Q: The target is the flagellar protein FliT from Budviciaceae: MDEVRAIRELGVELKRVASLHQWVRLVEVDKRIAALLLELRQRDVVAPDTLHAVKQLQLLHKKTVEYCRHEHEVLDQKMKQHQNNREGMAAYASVGYHPGE

The starting binder is a 93-residue minibinder: PPSREELRREARELVRAALRVEDGGEPASAEERRYLQLLILEIFLSRGRVRWERARDSPDGKDVLVVEPFAPPSRLAEIAREVLAEELAARRQ

In silico complex, binder last:
């Protein structure tokens, strides 16, 4: 499998695991992308087709980060909402309050 | 506040739970699933920002992608990042 194809396949996998919310797999793909970039940085010469494929991967990675930041916010809001409901129910069901909360 | 050792023990439990769920296991509840997902996303987001600092247009040129910092992860998530790296490395052996 040639180098350009391997880079494009990383991009496909990155998008796939993010859309499926496979966050551990996403961390693994991110590590492979980082390793690729470090290797290319060490080379004296990188083919133009390879550089083009890397740029496309970087753009996709940026979009994936933005998507994941949004998903994180959604989950964080759900956790806050759930916690608020518990505190309200506990206060309602309890005869005592803890002042200062 | 919890010691680093206490946080590391907790992080290991959570990371292993996240790995089991990713492998098709069942979390104890929907709430636990959300918490595990939130933790792993924090790990990813901290990694991604650091890893995109450099890109090249040519062999001699260096493009540095400066990414605005995402809010720093919790101390638990910071430790969990280290633990996750250890667990993933162990799985490759």
């Amino acid at each position: 499998m040639d180098e350009v194809r391997a880079i494009r396949e990383l991009g496909v996998e990155l998008k796939r695991v993010a859309s499926l919310h496979q966050w551990v797999r996403l961390v693994e793909v991110d590590k492979r992308i980082a390793a690729l970039l470090l290797e290319l940085r060490q080379r004296d010469v990188v083919a133009p087709d390879t550089l083009h494929a890397v740029k496309q991967l970087q753009l996709l990675h940026k979009k994936t980060v933005e998507y994941c930041r949004h998903e994180h916010e959604v989950l964080d809001q759900k956790m806050k909402q759930h916690q608020n409901n518990r505190e309200g129910m506990a206060a309602y069901a309890s005869v005592g309050y803890h002042p200062g909360e | 506040p919890p010691s680093r050792e206490e946080l590391r023990r907790e992080a290991r439990e959570l990371v292993r739970a996240a790995l089991r769920v990713e492998d098709g296991g069942e979390p104890a509840s929907a709430e636990e699933r959300r918490y595990l997902q939130l933790l792993i996303l924090e790990i990813f987001l901290s990694r991604g920002r650091v890893r995109w600092e450099r890109a090249r247009d040519s062999p001699d040129g260096k493009d540095v992608l400066v990414v605005e910092p995402f809010a720093p992860p919790s101390r638990l998530a910071e430790i969990a990042r280290e633990v996750l790296a250890e667990e993933l490395a162990a799985r490759r052996q």

Where do they meet?

A: Mainly along the binder's second helix. Its I40, L41, F44 and L45 cover a target surface that includes W23, V24, L26, C68 and H72, while its R47 pairs with target D30. All structures and outcomes here are computed, and no affinity is measured. Each mutant is compared with the reference, the best design so far.

Q: What does G48L do, in that second helix?

A: The glycine has no lasting contact with the target. A large loss is predicted, and the mutant cannot be placed reliably. A greasy, branched side chain may fit poorly beside polar target D30 and H61.

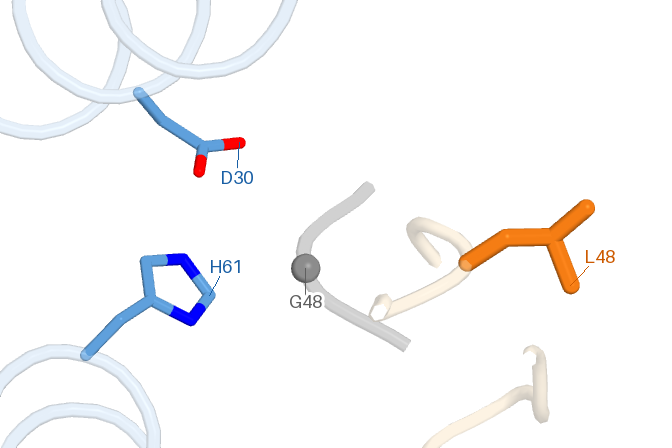
G48L near target D30 and H61, with the old side chain gray, the new one orange and target residues blue. In every panel, a dashed line is a polar contact in that particular model; only those that persist from model to model count as bonds in the text.

Q: And E42A, on the same helix?

A: The glutamate only grazes target H72. The change is expected to reduce affinity. Alanine brushes target H72 and V95, and binder E31 loses its hydrogen bond to target H82. The acidic group may help indirectly, though its own contacts explain little.

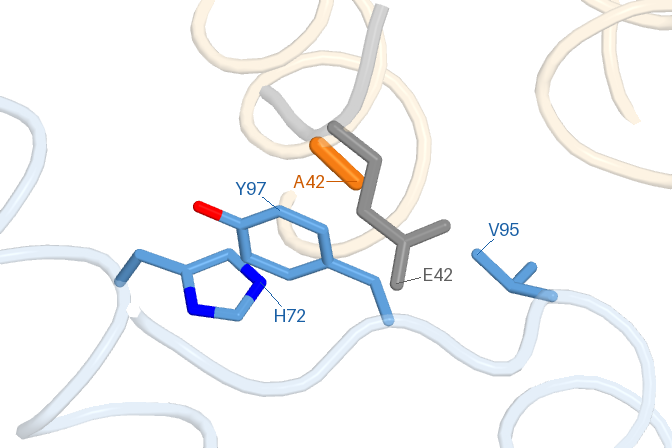
E42A with target H72, V95 and Y97.

Q: What about F70S, in a binder loop?

A: The phenylalanine rests against target R69. The mutant is expected to be a stronger binder and becomes the reference. Serine has no steady contact, but binder R47, W52 and L88 gain packing against target D30, V54 and V24, respectively. Removing the ring may let the rest settle better.

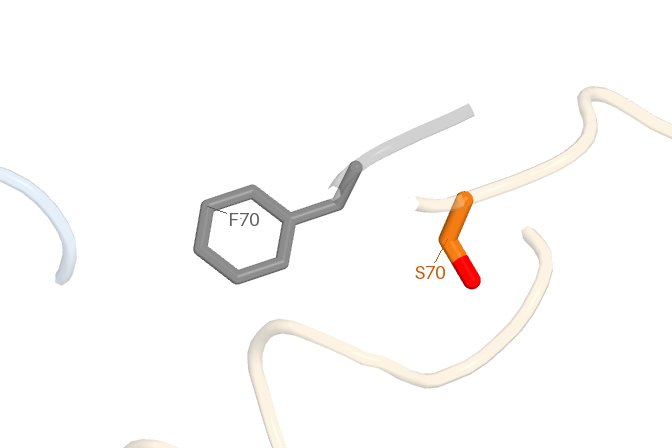
F70S, with no target residue close enough to draw.

Q: How does I40Y fare?

A: The isoleucine sits on target W23 and V24. This mutant scores far below the reference. Tyrosine touches the same pair, but contacts shift elsewhere, with binder L88 leaving target V24. The larger ring probably disturbs a close hydrophobic fit.

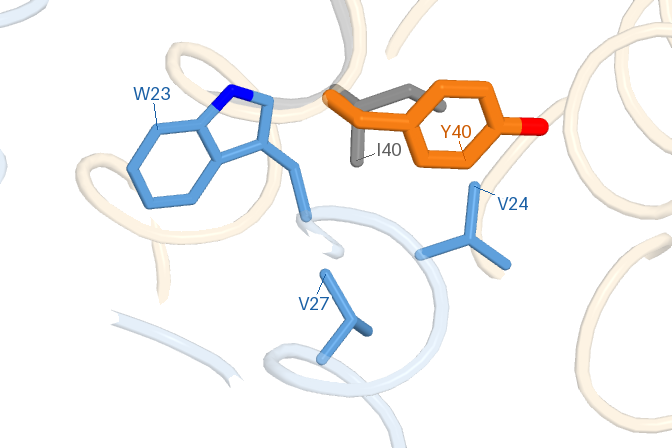
I40Y with target W23, V24 and V27.

Q: And E42D?

A: The glutamate lies just within reach of target H72. Predicted affinity is essentially unchanged, so E42 stays. Aspartate hydrogen-bonds to target H72 and Y97 without a net benefit. Taken with the alanine result, this suggests that keeping an acid matters more than its length.

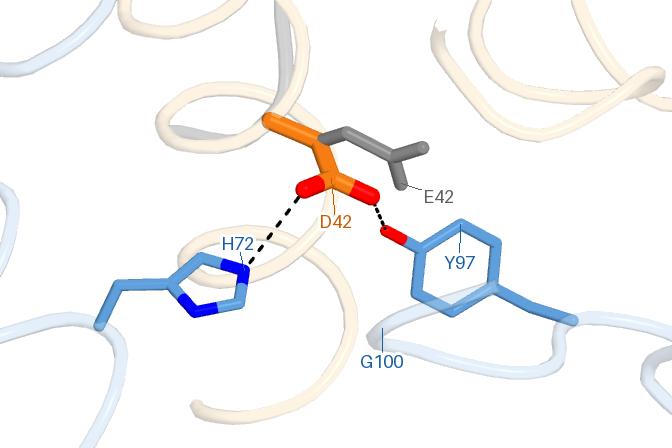
E42D with target H72, Y97 and G100.

Q: What happens with L45E?

A: The leucine lies against target C68, R69 and H72. The calculation strongly disfavors the change and finds no dependable binding arrangement. Although the arginine could offer a salt bridge, burying a charge in place of hydrophobic packing probably costs too much.

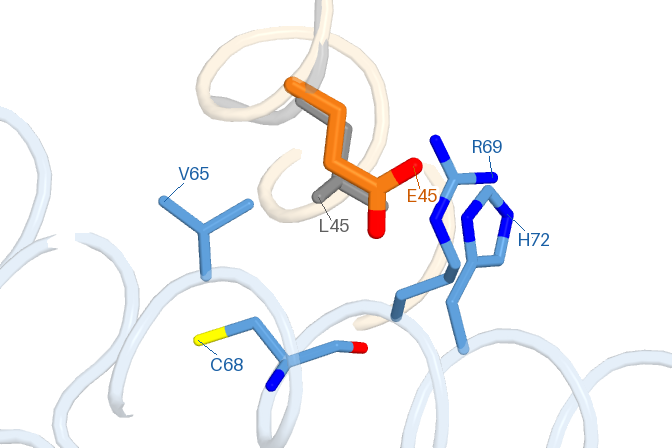
L45E with target V65, C68, R69 and H72.

Q: And R51M, farther along the helix?

A: The arginine skims target L37 and Q58. The mutant scores about level with the reference, and R51 is kept. Methionine makes the same faint contacts, so the charge seems to contribute little in this pose.

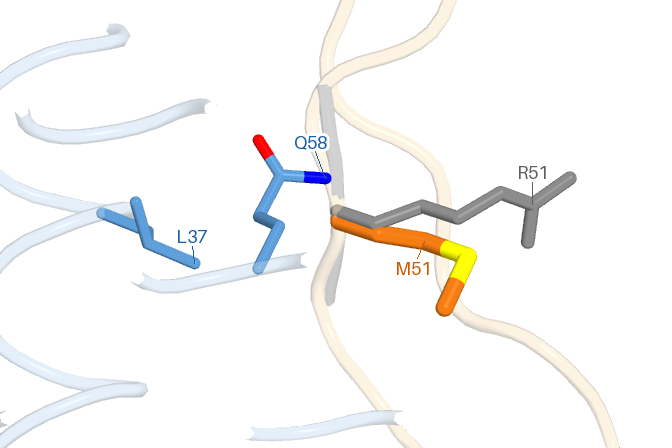
R51M with target L37 and Q58.

Q: What about A30R+Y35R+V67Q?

A: Binder A30 and V67 have no steady partners, and Y35 grazes target M79. Together the changes give a predicted loss. The arginines add no firm contact, while the loop's new Q67 hydrogen-bonds to target D30 and binder V50 leaves target L38. No single change can be blamed.

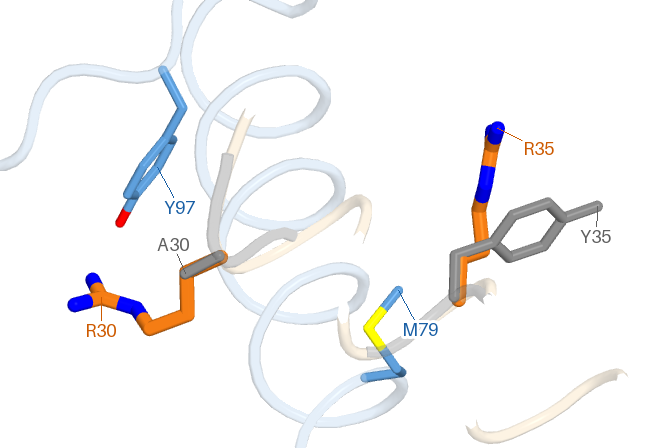
Y35R and A30R with target M79 and Y97.

Q: And E31D+V50E+P73D?

A: Binder E31 touches and hydrogen-bonds to target H82, V50 meets target L38, and P73 has no regular contact. The mutant is expected to be a much weaker binder. Its D31 keeps the hydrogen bond, touches target M79 and pairs with target R86. Its E50 moves to target L37, and D73 stays unengaged. Placing a charge against leucine may be costly, but the effects are not separated.

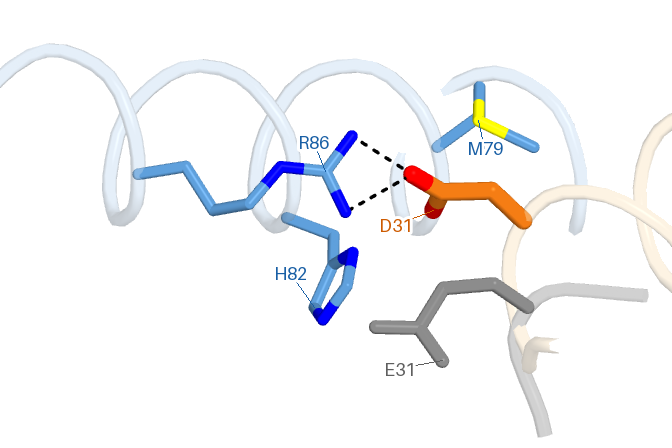
E31D with target M79, H82 and R86.

Q: How does E42F+R47K+R51L do?

A: Binder R47 forms a salt bridge with target D30 and also leans on target K31. Binder E42 and R51 have only their glancing contacts. A steep loss is predicted, with no trustworthy pose. Losing the acid at 42 or altering the salt bridge could each contribute.

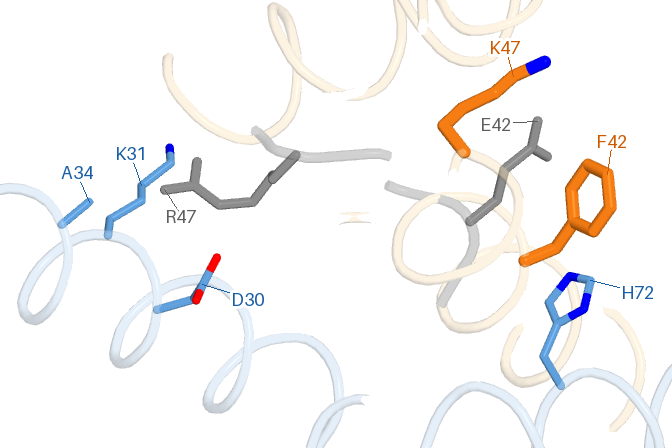
R47K and E42F with target D30, K31, A34 and H72.

Q: And A30R+Y35R+G48Q?

A: Of these binder residues, only Y35 reaches the target, lightly, at M79. The combination is expected to enhance affinity and becomes the reference. The pose shifts. Binder Q48 hydrogen-bonds to target D30 and H61 and lies against target V65, while binder R51 now bonds to the same D30 and H61. Binder E22 gives up backbone hydrogen bonds to target W23 and V24.

The new arginines still make no firm contact, and they also appeared in the disfavored mutant with V67Q. That points toward glutamine, whose amide can satisfy polar neighbors as leucine cannot, although G48Q is not tested alone.

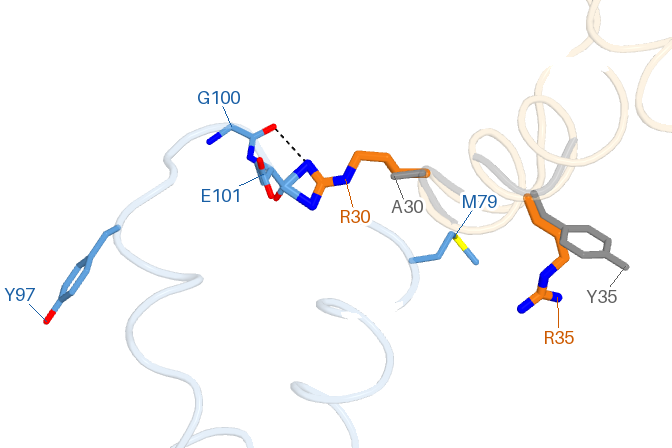
Y35R and A30R with target M79, Y97, G100 and E101.

Q: What does R47S do?

A: The arginine still pairs with target D30 and lies along target K31. This mutant scores below the reference. Serine scarcely reaches D30, and binder R51 loses its hydrogen bond to target H61. The long, positive side chain probably helps hold this polar cluster together.

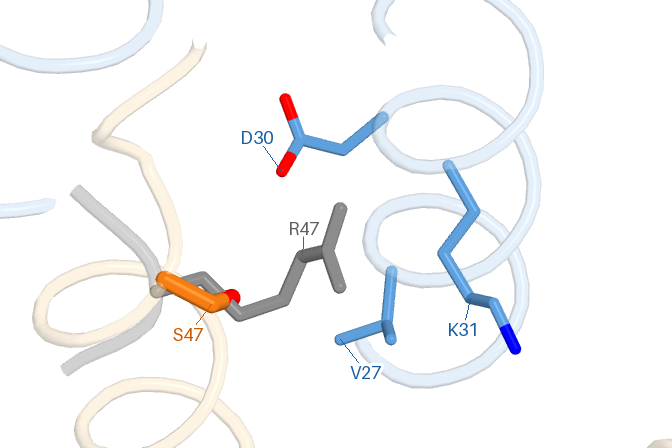
R47S with target V27, D30 and K31.

Q: And L41V+L65M+P69T?

A: Binder L41 nestles among target W23, C68, E71 and H72. In the loop, L65 covers target I33, A34, L37 and H61, and P69 brushes target R69. A weaker binder is expected. Valine retains only target W23 and H72, methionine trades target I33 and A34 for Q58, and threonine has no lasting contact. Poorer hydrophobic filling is a plausible shared cause.

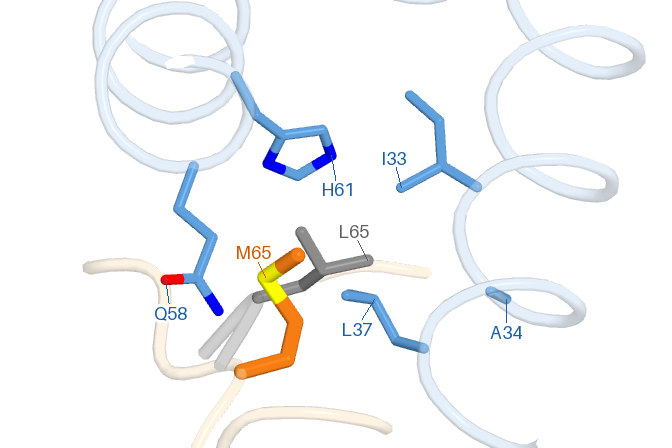
L65M with target I33, A34, L37, Q58 and H61.

Q: What about R30Y+L45Y+K62Y?

A: Binder R30 has no steady partner, L45 rests on target R69 and H72, and K62 grazes target R41. The set is heavily disfavored by the calculation, and its placement is uncertain. Tyrosine may be too bulky at 45, where glutamate also fared badly, but the other changes could contribute.

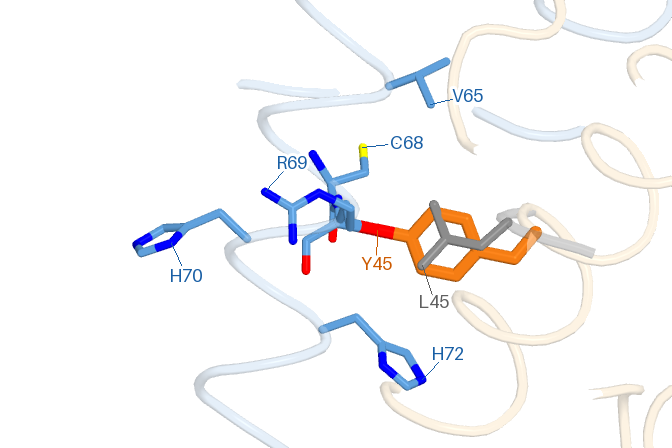
L45Y with target V65, C68, R69, H70 and H72.

Q: And I40L?

A: The isoleucine still covers target W23 and V24. The swap is expected to reduce affinity. Leucine touches both, yet binder Q48 loses its contacts with target D30, H61 and V65. Different branching may nudge the helix, so shape appears to matter as well as size.

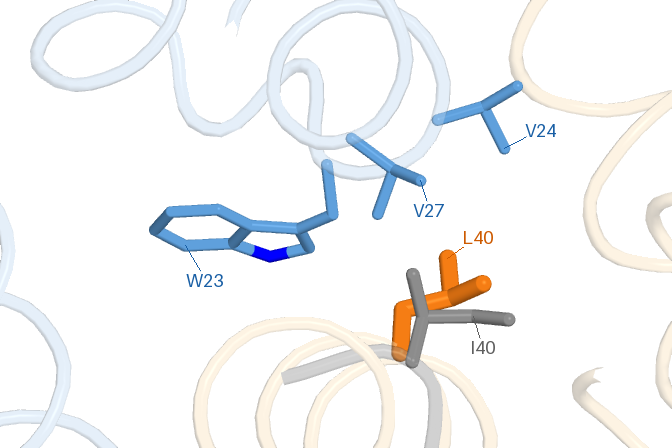
I40L with target W23, V24 and V27.

Q: How does E31D+D63G+S70N fare?

A: Binder E31 contacts target M79 and hydrogen-bonds to target H82, D63 skims target R41, and S70 now touches target R69. The result is a large predicted loss. Aspartate keeps the bond to H82 but not the packing, glycine loses touch, and asparagine hydrogen-bonds to R69. Glycine might loosen the loop. Both mutants containing E31D score poorly, though neither isolates it.

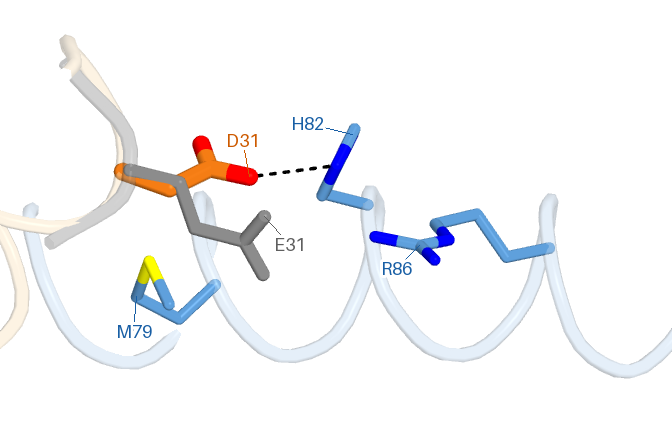
E31D with target M79, H82 and R86.

Q: And S70Y?

A: The serine sits against target R69. The calculation disfavors the change. Tyrosine finds no stable contact, binder R51 loses its salt bridge to target D30, and binder V64 loses contacts with target L37 and Q58. As with phenylalanine, a ring here seems to hinder seating elsewhere.

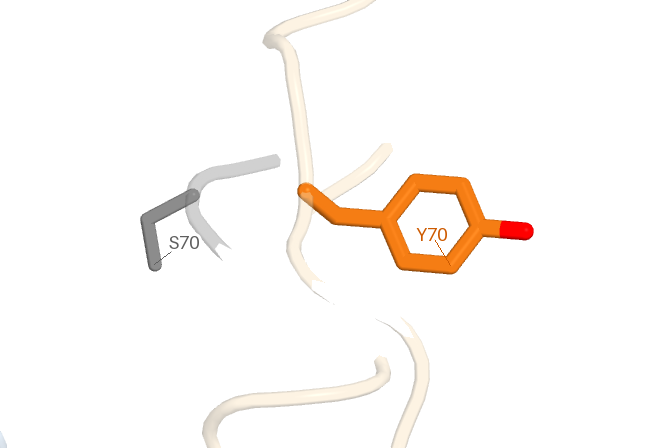
S70Y, with no target residue close enough to draw.

Q: What happens with L19P+R30F+E68M?

A: Binder L19, in the first helix, touches target V24. Binder R30 is unengaged, and E68 makes a backbone hydrogen bond with target R69. The mutant scores far below the reference. The pose moves, with methionine meeting target A34 and H61, while proline and phenylalanine make no steady contact. Proline may distort its helix, though its share of the loss is unknown.

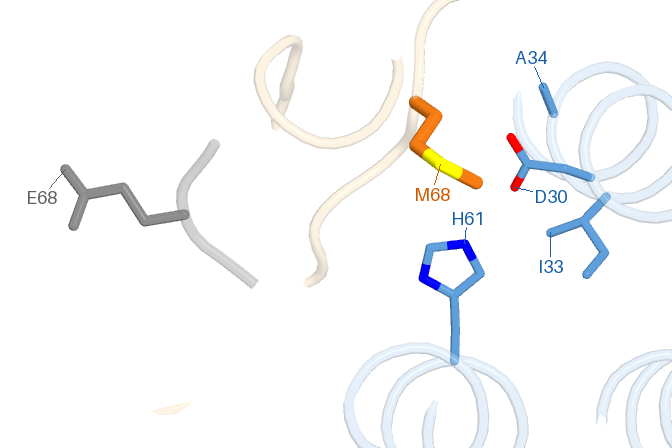
E68M with target D30, I33, A34 and H61.

Q: And L41V+F44Y+Q48H?

A: Binder L41 sits between target W23, C68, E71 and H72, F44 covers target L26, D30, V65 and C68, and Q48 bridges target D30 and H61. The changes are expected to reduce affinity sharply, and no convincing pose emerges. Shortening the leucine, adding a hydroxyl and replacing the amide could each disrupt this central patch.

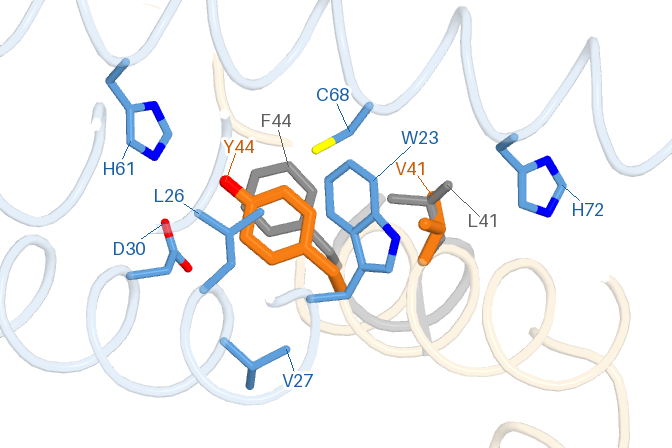
F44Y and L41V with target W23, L26, V27, D30, H61, C68 and H72.

Q: Which design is best overall?

A: The one carrying A30R+Y35R+G48Q+F70S. It scores far above the start, and its interface is predicted with confidence.

Its sequence is: PPSREELRREARELVRAALRVEDGGEPASREERRRLQLLILEIFLSRQRVRWERARDSPDGKDVLVVEPSAPPSRLAEIAREVLAEELAARRQ

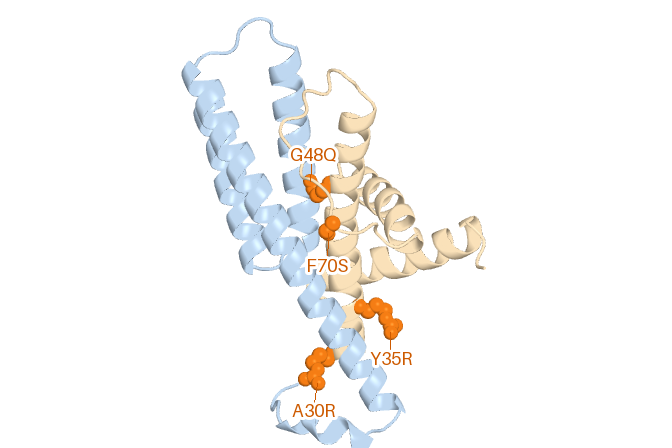
The final complex, with the target pale blue, the binder pale orange and side chains that differ from the start as orange spheres.

Q: What does this target want from a binder?

A: The predictions favor a closely fitted hydrophobic helix face. That means isoleucine at binder position 40 against target W23 and V24, leucine at 45 against target R69 and H72, and probably L41 and F44 between them, though those two were changed only in combinations.

Beside that face, they favor long polar side chains: binder R47, Q48 and R51 around target D30, with the latter two also reaching target H61. An acid suits binder position 42. In the loop, the modelled interface has binder V64 and L65 against target L37, and small serine is preferred to an aromatic ring at 70.

The predictions argue against reshaping position 40, putting a charge at 45, using leucine at 48 or shortening 47 to serine. An added hydrogen bond is not enough in itself, since several mutants gain one without any predicted gain in affinity.